Biochemist: The site is a helix and neighbouring loop where acidic side chains lie among small hydrophobic patches, so a binder must cover nonpolar surface without stranding charges. The target is a putative pterin-4-alpha-carbinolamine dehydratase from Alphaproteobacteria, and the binder is a nanobody.

Target: MADLLPESERDAALAPLLESGWTVADGRDALTRSYQFRNFIDAFGFMTRAAIWAEKWKHHPEWSNVYNRVDVTLTTHDAGGLTELDVKLAKKMNQLADD

Starting nanobody: EVQLVESGGGLVQPGGSLRLSCAASGFTFDSYDIIHWVRRAPGKGEELVARLILIVDDTYYADSVKGRFTISADISKNTAYLQMNSLRVEDTAVYYCARREIIRGPRGLSVSELHWGQGTLVTVSS

A model of the two together, with the target as the first chain:
């Protein structure tokens, strides 16, 4: 079970994700990002590859897809906020979107 | 008034070196700043050359400059730097310093828009 990001490490852990296009929602301790692809095939391909890693790490996104856009929200419900698992999956999603 | 002022550009021969400076005024650089160096060559779009995320001391370099350019900051002088070595004709461009701030506000943690300097011209020519 993952614990909340410690306050002393939180800003450092989140900074690269914020720079890459993730945001932290105010009313909910969650990371959000929208990914835009060329077409549905690329968007669904991204989701398929991301789902494999999500299942491997047993940490799944809240997400939706409309045509070429994928909207993603990451949080750890059991912890009530952001944990290292959220950061880890967000980084992996960035990597997969760049491939 | 918040300003970023680049200096250190000029004419240099291929293989030479230049050190660009980006002096901040109206605010003080701290660990919640993200510093960018961006260049624009004639007839080309913007290219992110280097980026420094101060809170984690993380650097990024474009493949075209990796191994030749180094981004740094000296907080005590409120100045960021781009050391450019082994310069090539292809490095000719206007170089801009830009700053993004990590903001903690009522809507949570976010990043600001880029705040740009006015640029400094680097010409690499025989």
């Amino acid at each position: 079970m993952a614990d909340l990001l410690p306050e002393s490490e939180r800003d450092a852990a989140l900074a690269p994700l914020l720079e890459s296009g993730w945001t932290v929602a105010d009313g909910r301790d969650a990371l959000t990002r929208s990914y835009q692809f060329r077409n549905f095939i690329d968007a669904f391909g991204f989701m398929t590859r991301a789902a494999i890693w999500a299942e491997k790490w047993k940490h799944h996104p809240e997400w939706s897809n409309v045509y070429n856009r994928v909207d993603v929200t990451l949080t750890t419900h059991d912890a009530g906020g952001l944990t290292e698992l959220d950061v880890k999956l967000a980084k992996k999603m960035n990597q997969l979107a760049d491939d | 008034e918040v300003q970023l002022v680049e200096s250190g550009g000029g004419l240099v021969q291929p293989g030479g070196s230049l050190r660009l400076s980006c002096a901040a005024s109206g605010f003080t650089f701290d660990s919640y700043d993200i510093i960018h160096w961006v260049r624009r060559a004639p007839g080309k779009g913007e290219e992110l050359v280097a980026r420094l995320i101060l809170i984690v001391d993380d650097t990024y370099y474009a493949d075209s400059v990796k191994g030749r350019f180094t981004i740094s900051a000296d907080i005590s002088k409120n100045t960021a730097y781009l050391q450019m070595n082994s310069l090539r004709v292809e490095d000719t461009a206007v170089y801009y310093c830009a700053r993004r701030e990590i903001i903690r506000g009522p809507r949570g943690l976010s990043v600001s828009e880029l705040h740009w300097g006015q640029g400094t011209l680097v010409t690499v020519s025989s």

Structural biologist: Every structure and binding effect we discuss is predicted by computation, not measured. Numbering is sequential along each chain, without an antibody scheme. The residues we name below 30 are the target's, and the rest are the nanobody's.

Biochemist: Val56 in CDR2 rests against target Ala12. What does V56T do?

Structural biologist: Predicted affinity falls. Thr56 keeps Ala12 and adds Pro16, but its hydroxyl probably suits those nonpolar neighbours less than valine's methyl does.

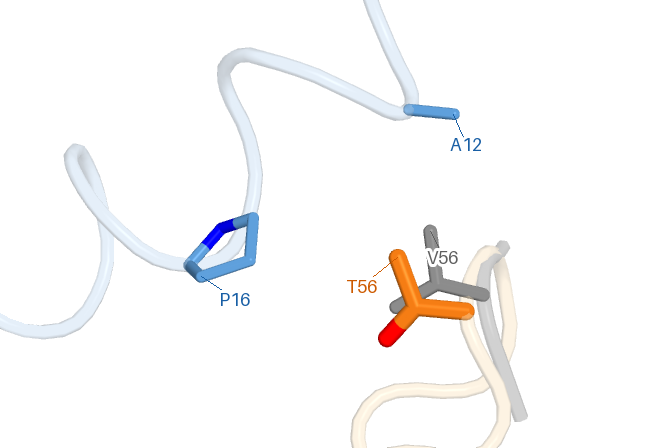
V56T beside target Ala12 and Pro16, with the old side chain gray, the new one orange and target residues blue. Throughout, dashed lines are the polar contacts of just the one model drawn; the discussion ignores those that don't recur across predictions.

Biochemist: What about I34H with V56I? Ile34 in CDR1 touches target Glu19, and Val56 touches Ala12.

Structural biologist: That is a large predicted loss. No reliable binding arrangement emerges, so contacts cannot tell us which mutation is responsible.

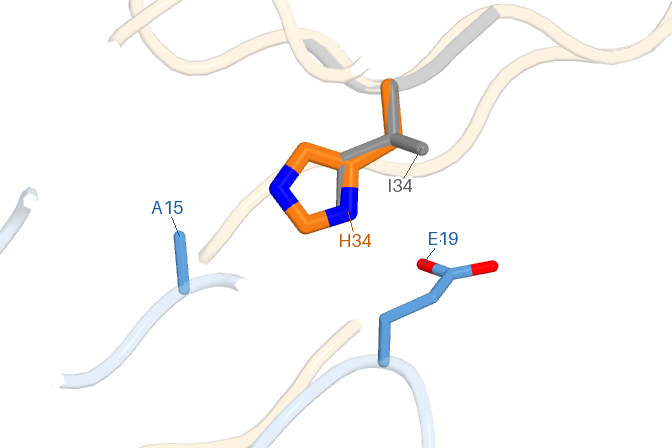
I34H near target Ala15 and Glu19.

Biochemist: Ile53 in CDR2 meets target Pro16 and Glu19, while Leu109 in CDR3 meets Leu14 and Leu18. How does I53A with L109I fare?

Structural biologist: Predicted affinity is much lower, and the nanobody's placement is uncertain. Alanine removes packing surface and isoleucine branches closer to the backbone; either might spoil the fit.

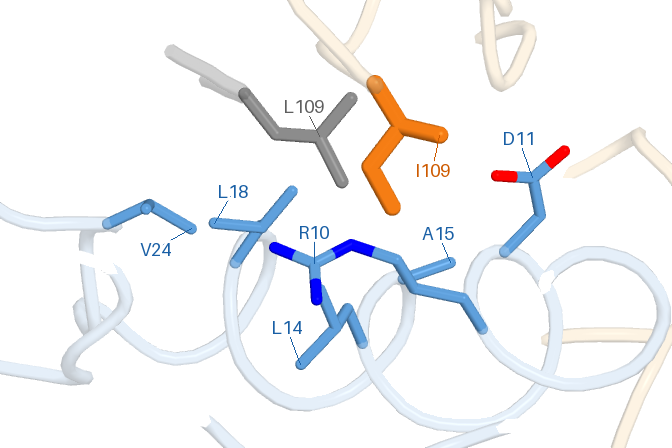
L109I among target residues including Leu14, Leu18 and Val24.

Biochemist: And I53Y at that Pro16 contact, together with V111L, where CDR3's valine touches target Leu18?

Structural biologist: Predicted affinity falls sharply, with no dependable structure to inspect. Both side chains grow, so crowding is plausible.

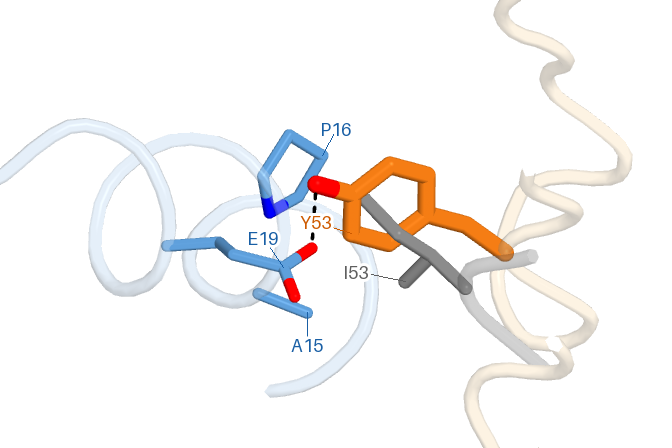
I53Y near target Ala15, Pro16 and Glu19.

Biochemist: Take G108H with L109Y. Gly108 has no stable target contact, and Leu109 lies on the two target leucines.

Structural biologist: Predicted affinity is about the same, so the start remains the running best. His108 touches Asp26. Tyr109 retains both leucines, hydrogen-bonds to Asp11 and makes a backbone hydrogen bond with Val24. The cost of taking polar groups out of water may offset these additions.

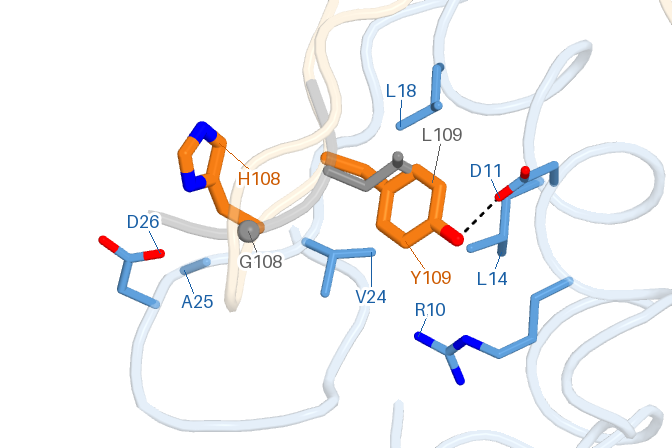
L109Y and G108H with target Asp11, Leu14, Leu18, Val24 and Asp26.

Biochemist: What of D33N with I55L? Asp33 in CDR1 has no regular partner on the target, and Ile55 in CDR2 touches Asp11 and Ala12.

Structural biologist: Predicted affinity rises, making this variant the running best. Leu55 keeps the same partners and Asn33 gains none, so contacts don't explain it. Removing a negative charge near an acidic site could help, as could leucine's shape.

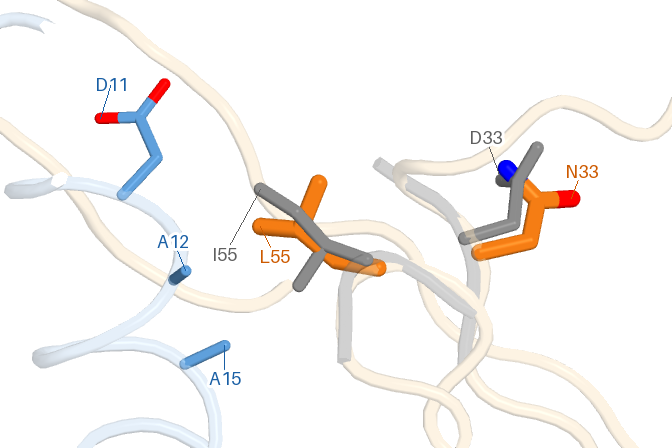
I55L and D33N with target Asp11, Ala12 and Ala15.

Biochemist: From there, what happens with I34L and L55F? Ile34 lies against target Glu19, and Leu55 against Asp11 and Ala12.

Structural biologist: There is a large predicted loss, and the complex cannot be placed reliably. The ring may be too bulky against the helix, or position 34 may need isoleucine's shape.

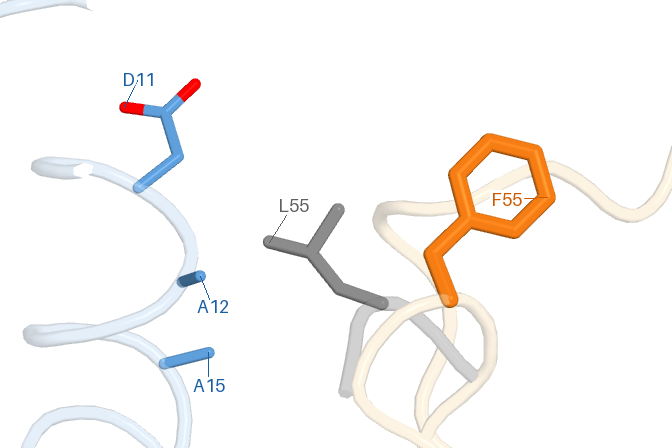
L55F, with the variant laid onto the earlier design's pose, near target Asp11, Ala12 and Ala15.

Biochemist: And L109M alone? In the running best, Leu109 touches target Asp11, Leu14 and Leu18.

Structural biologist: Predicted affinity is higher, and the mutation is carried forward. Met109 sits against Leu18 and Val24, its backbone hydrogen-bonds to Val24's, and nanobody Ser110 now reaches Thr23. A flexible, unbranched side chain may help this version of CDR3 settle against the target loop.

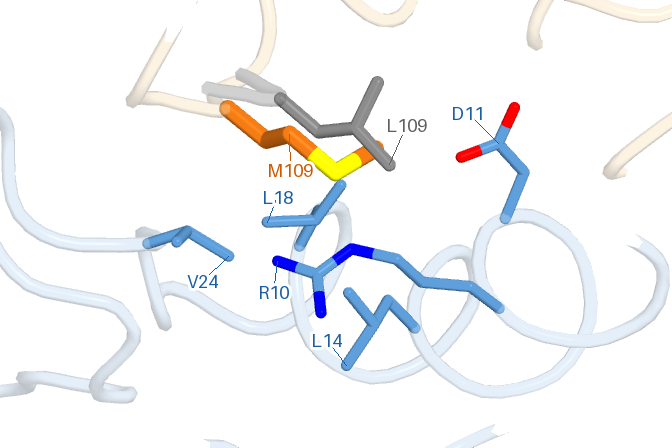
L109M among target residues including Leu14, Leu18 and Val24.

Biochemist: Suppose R51L comes with M109W. Arg51 in CDR2 leans on target Glu19, and Met109 on Leu18 and Val24.

Structural biologist: Predicted affinity is far lower. Leu51 still touches Glu19, and Trp109 keeps methionine's contacts while adding Arg10, Asp11 and Leu14. Losing a positive charge beside Glu19 may be costly, or the indole may fit awkwardly despite touching more.

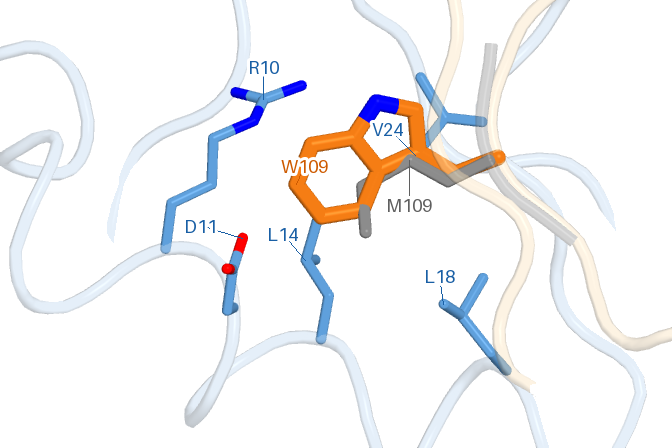
M109W with target Arg10, Asp11, Leu14, Leu18 and Val24.

Biochemist: How about V56G with M109L, changing the valine on target Ala12 and that same methionine?

Structural biologist: Predicted affinity falls steeply. Gly56 only grazes Ala12. Leu109 keeps Leu18 and the backbone bond, but its Val24 packing goes, as does Ser110's contact with Thr23. Uncovering Ala12 is a plausible cause, though the two effects aren't separated.

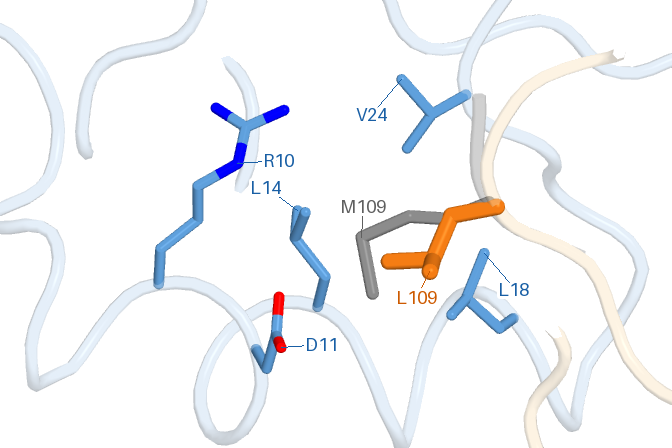
M109L near target Leu14, Leu18 and Val24.

Biochemist: Leu55 covers target Asp11 and Ala12. What does L55H do?

Structural biologist: It brings a large predicted loss by itself, leaving no trustworthy arrangement. I infer that this spot prefers an aliphatic side chain to a polar ring, which also fits the phenylalanine variant.

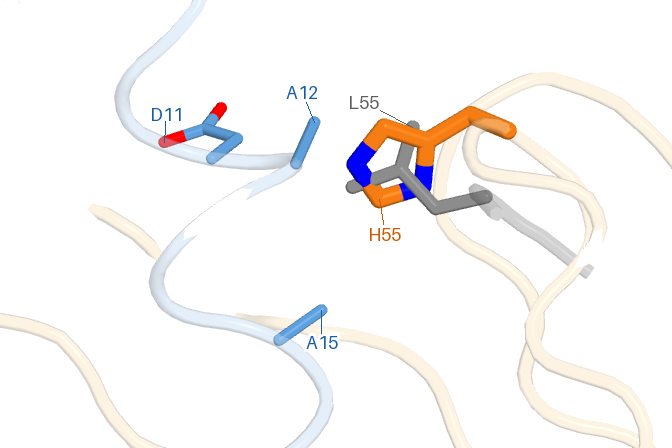
L55H beside target Asp11, Ala12 and Ala15.

Biochemist: And G108D? Gly108 now just brushes target Val24, Ala25 and Asp26.

Structural biologist: Predicted affinity is lower. Asp108 presses against Asp26, and the two carboxylates probably repel.

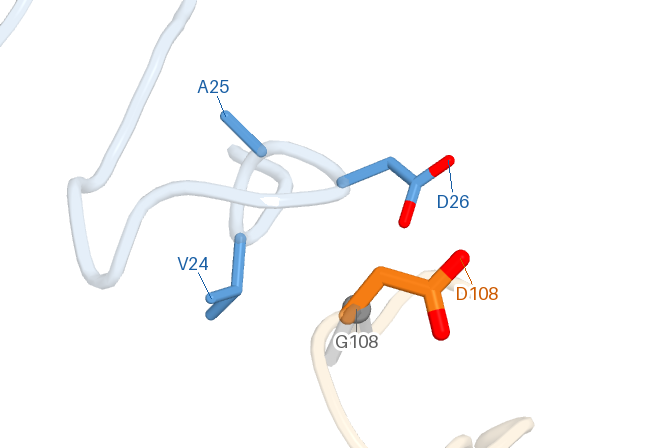
G108D beside target Val24, Ala25 and Asp26.

Biochemist: Consider D30S in CDR1 with P106G in CDR3. Neither original residue consistently touches the target.

Structural biologist: That gives a predicted gain, and both mutations join the running best. Ser30 still has no steady partner, and Gly106 scarcely reaches Asp26. Elsewhere, nanobody Ile102 gains Leu18, while Arg107 gains a salt bridge to Asp29 and a backbone hydrogen bond to Arg10. Glycine may let the loop rearrange, and shedding an acid may ease repulsion.

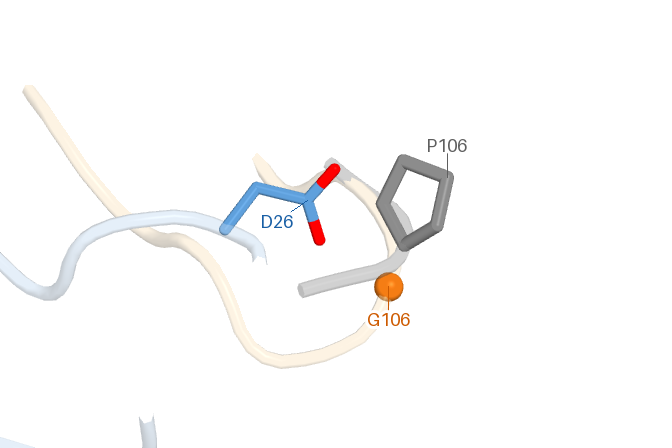
P106G near target Asp26.

Biochemist: Tyr32 in CDR1 touches and hydrogen-bonds to target Asp11, and Ile53 rests on Pro16 and Glu19. What about Y32R with I53V?

Structural biologist: Predicted affinity falls a long way. Arg32 finds no lasting contact, and Val53 merely skims Ala15. Both sets of interactions disappear, and added positive charge apparently cannot compensate.

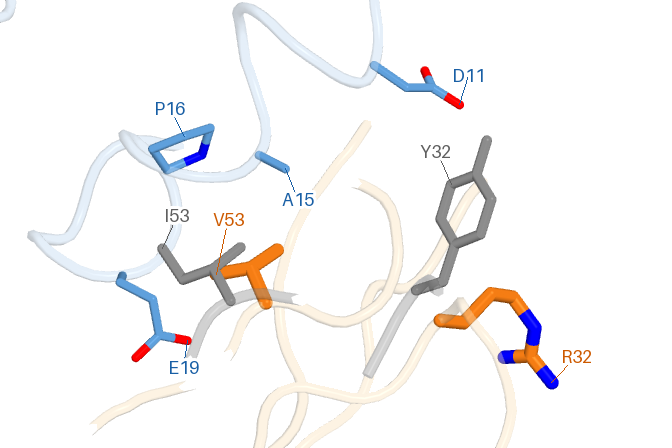
I53V and Y32R with target Asp11, Ala15, Pro16 and Glu19.

Biochemist: What follows from R107S with M109S? Arg107 forms salt bridges with target Glu7 and Asp29 while lying against the like-charged Arg10. Met109 now touches Asp11, Leu14, Leu18 and Val24.

Structural biologist: A predicted loss. Ser107 makes only glancing contacts. Ser109 keeps Leu18, Val24 and the backbone bond, but Ile102 leaves Leu18. Lost salt bridges and reduced packing could both contribute.

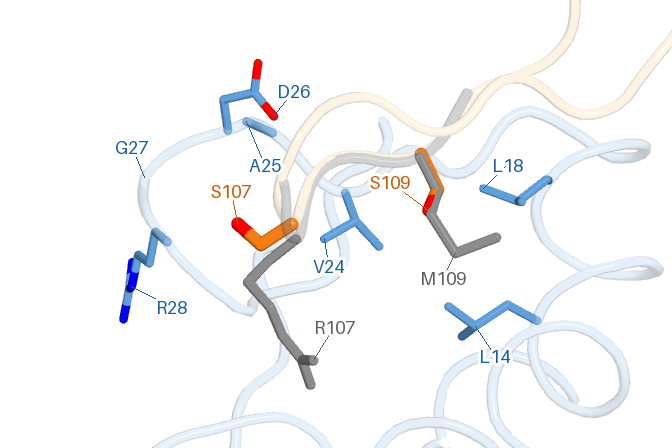
M109S and R107S with target Leu14, Leu18 and Val24 through Arg28.

Biochemist: And M109L alone, with methionine starting on those same four target residues?

Structural biologist: Predicted affinity is essentially unchanged, so methionine stays. Leucine makes the same contacts, including the Val24 backbone bond. Methionine's earlier advantage seems to depend on context, perhaps on having proline at 106.

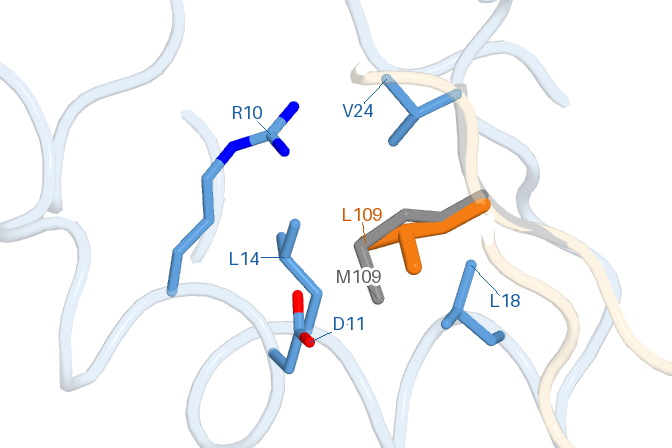
M109L with target Asp11, Leu14, Leu18 and Val24.

Biochemist: Which design comes out best overall?

Structural biologist: The one carrying D30S, D33N, I55L, P106G and L109M, whose predicted affinity is far higher than the start's.

Final nanobody: EVQLVESGGGLVQPGGSLRLSCAASGFTFSSYNIIHWVRRAPGKGEELVARLILLVDDTYYADSVKGRFTISADISKNTAYLQMNSLRVEDTAVYYCARREIIRGGRGMSVSELHWGQGTLVTVSS

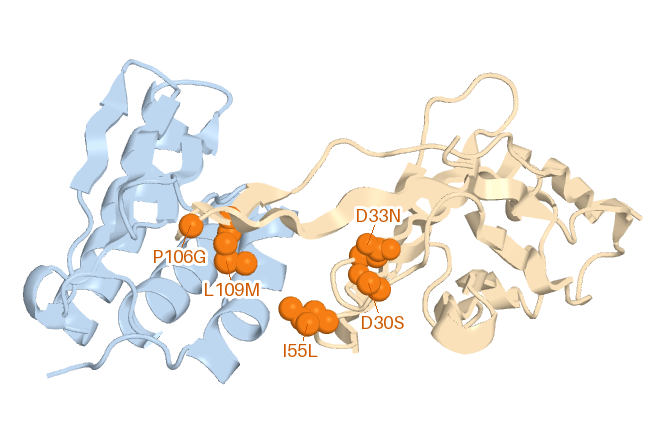
The whole final complex, with the target pale blue, the nanobody pale orange and side chains that differ from the start as orange spheres.

Biochemist: So what does this target want from a binder?

Structural biologist: The predictions favor well-placed partners for its acids: Tyr32 and Arg104 for target Asp11, His36 and Arg100 for Glu19 with Arg51 alongside, and Arg107 for Glu7 and Asp29. No single mutation isolates those roles. They also favor aliphatic side chains along the helix, supplied by Ile34, Ile53, Leu55, Val56, Ile102 and Val111. At 109, methionine or leucine covers target Leu14, Leu18 and Val24 while pairing with Val24's backbone. Neutral residues at 30 and 33 and glycine at 106 accompany predicted gains, though only in paired mutations.

The clearest things to avoid are polar replacements at 55 and 56 and an acid at 108, facing target Asp26. Resizing Ile53 or replacing Ile34 also looks risky, since every pair that does so shows a large predicted loss. Extra contacts from a big ring at 109 do not guarantee higher predicted affinity.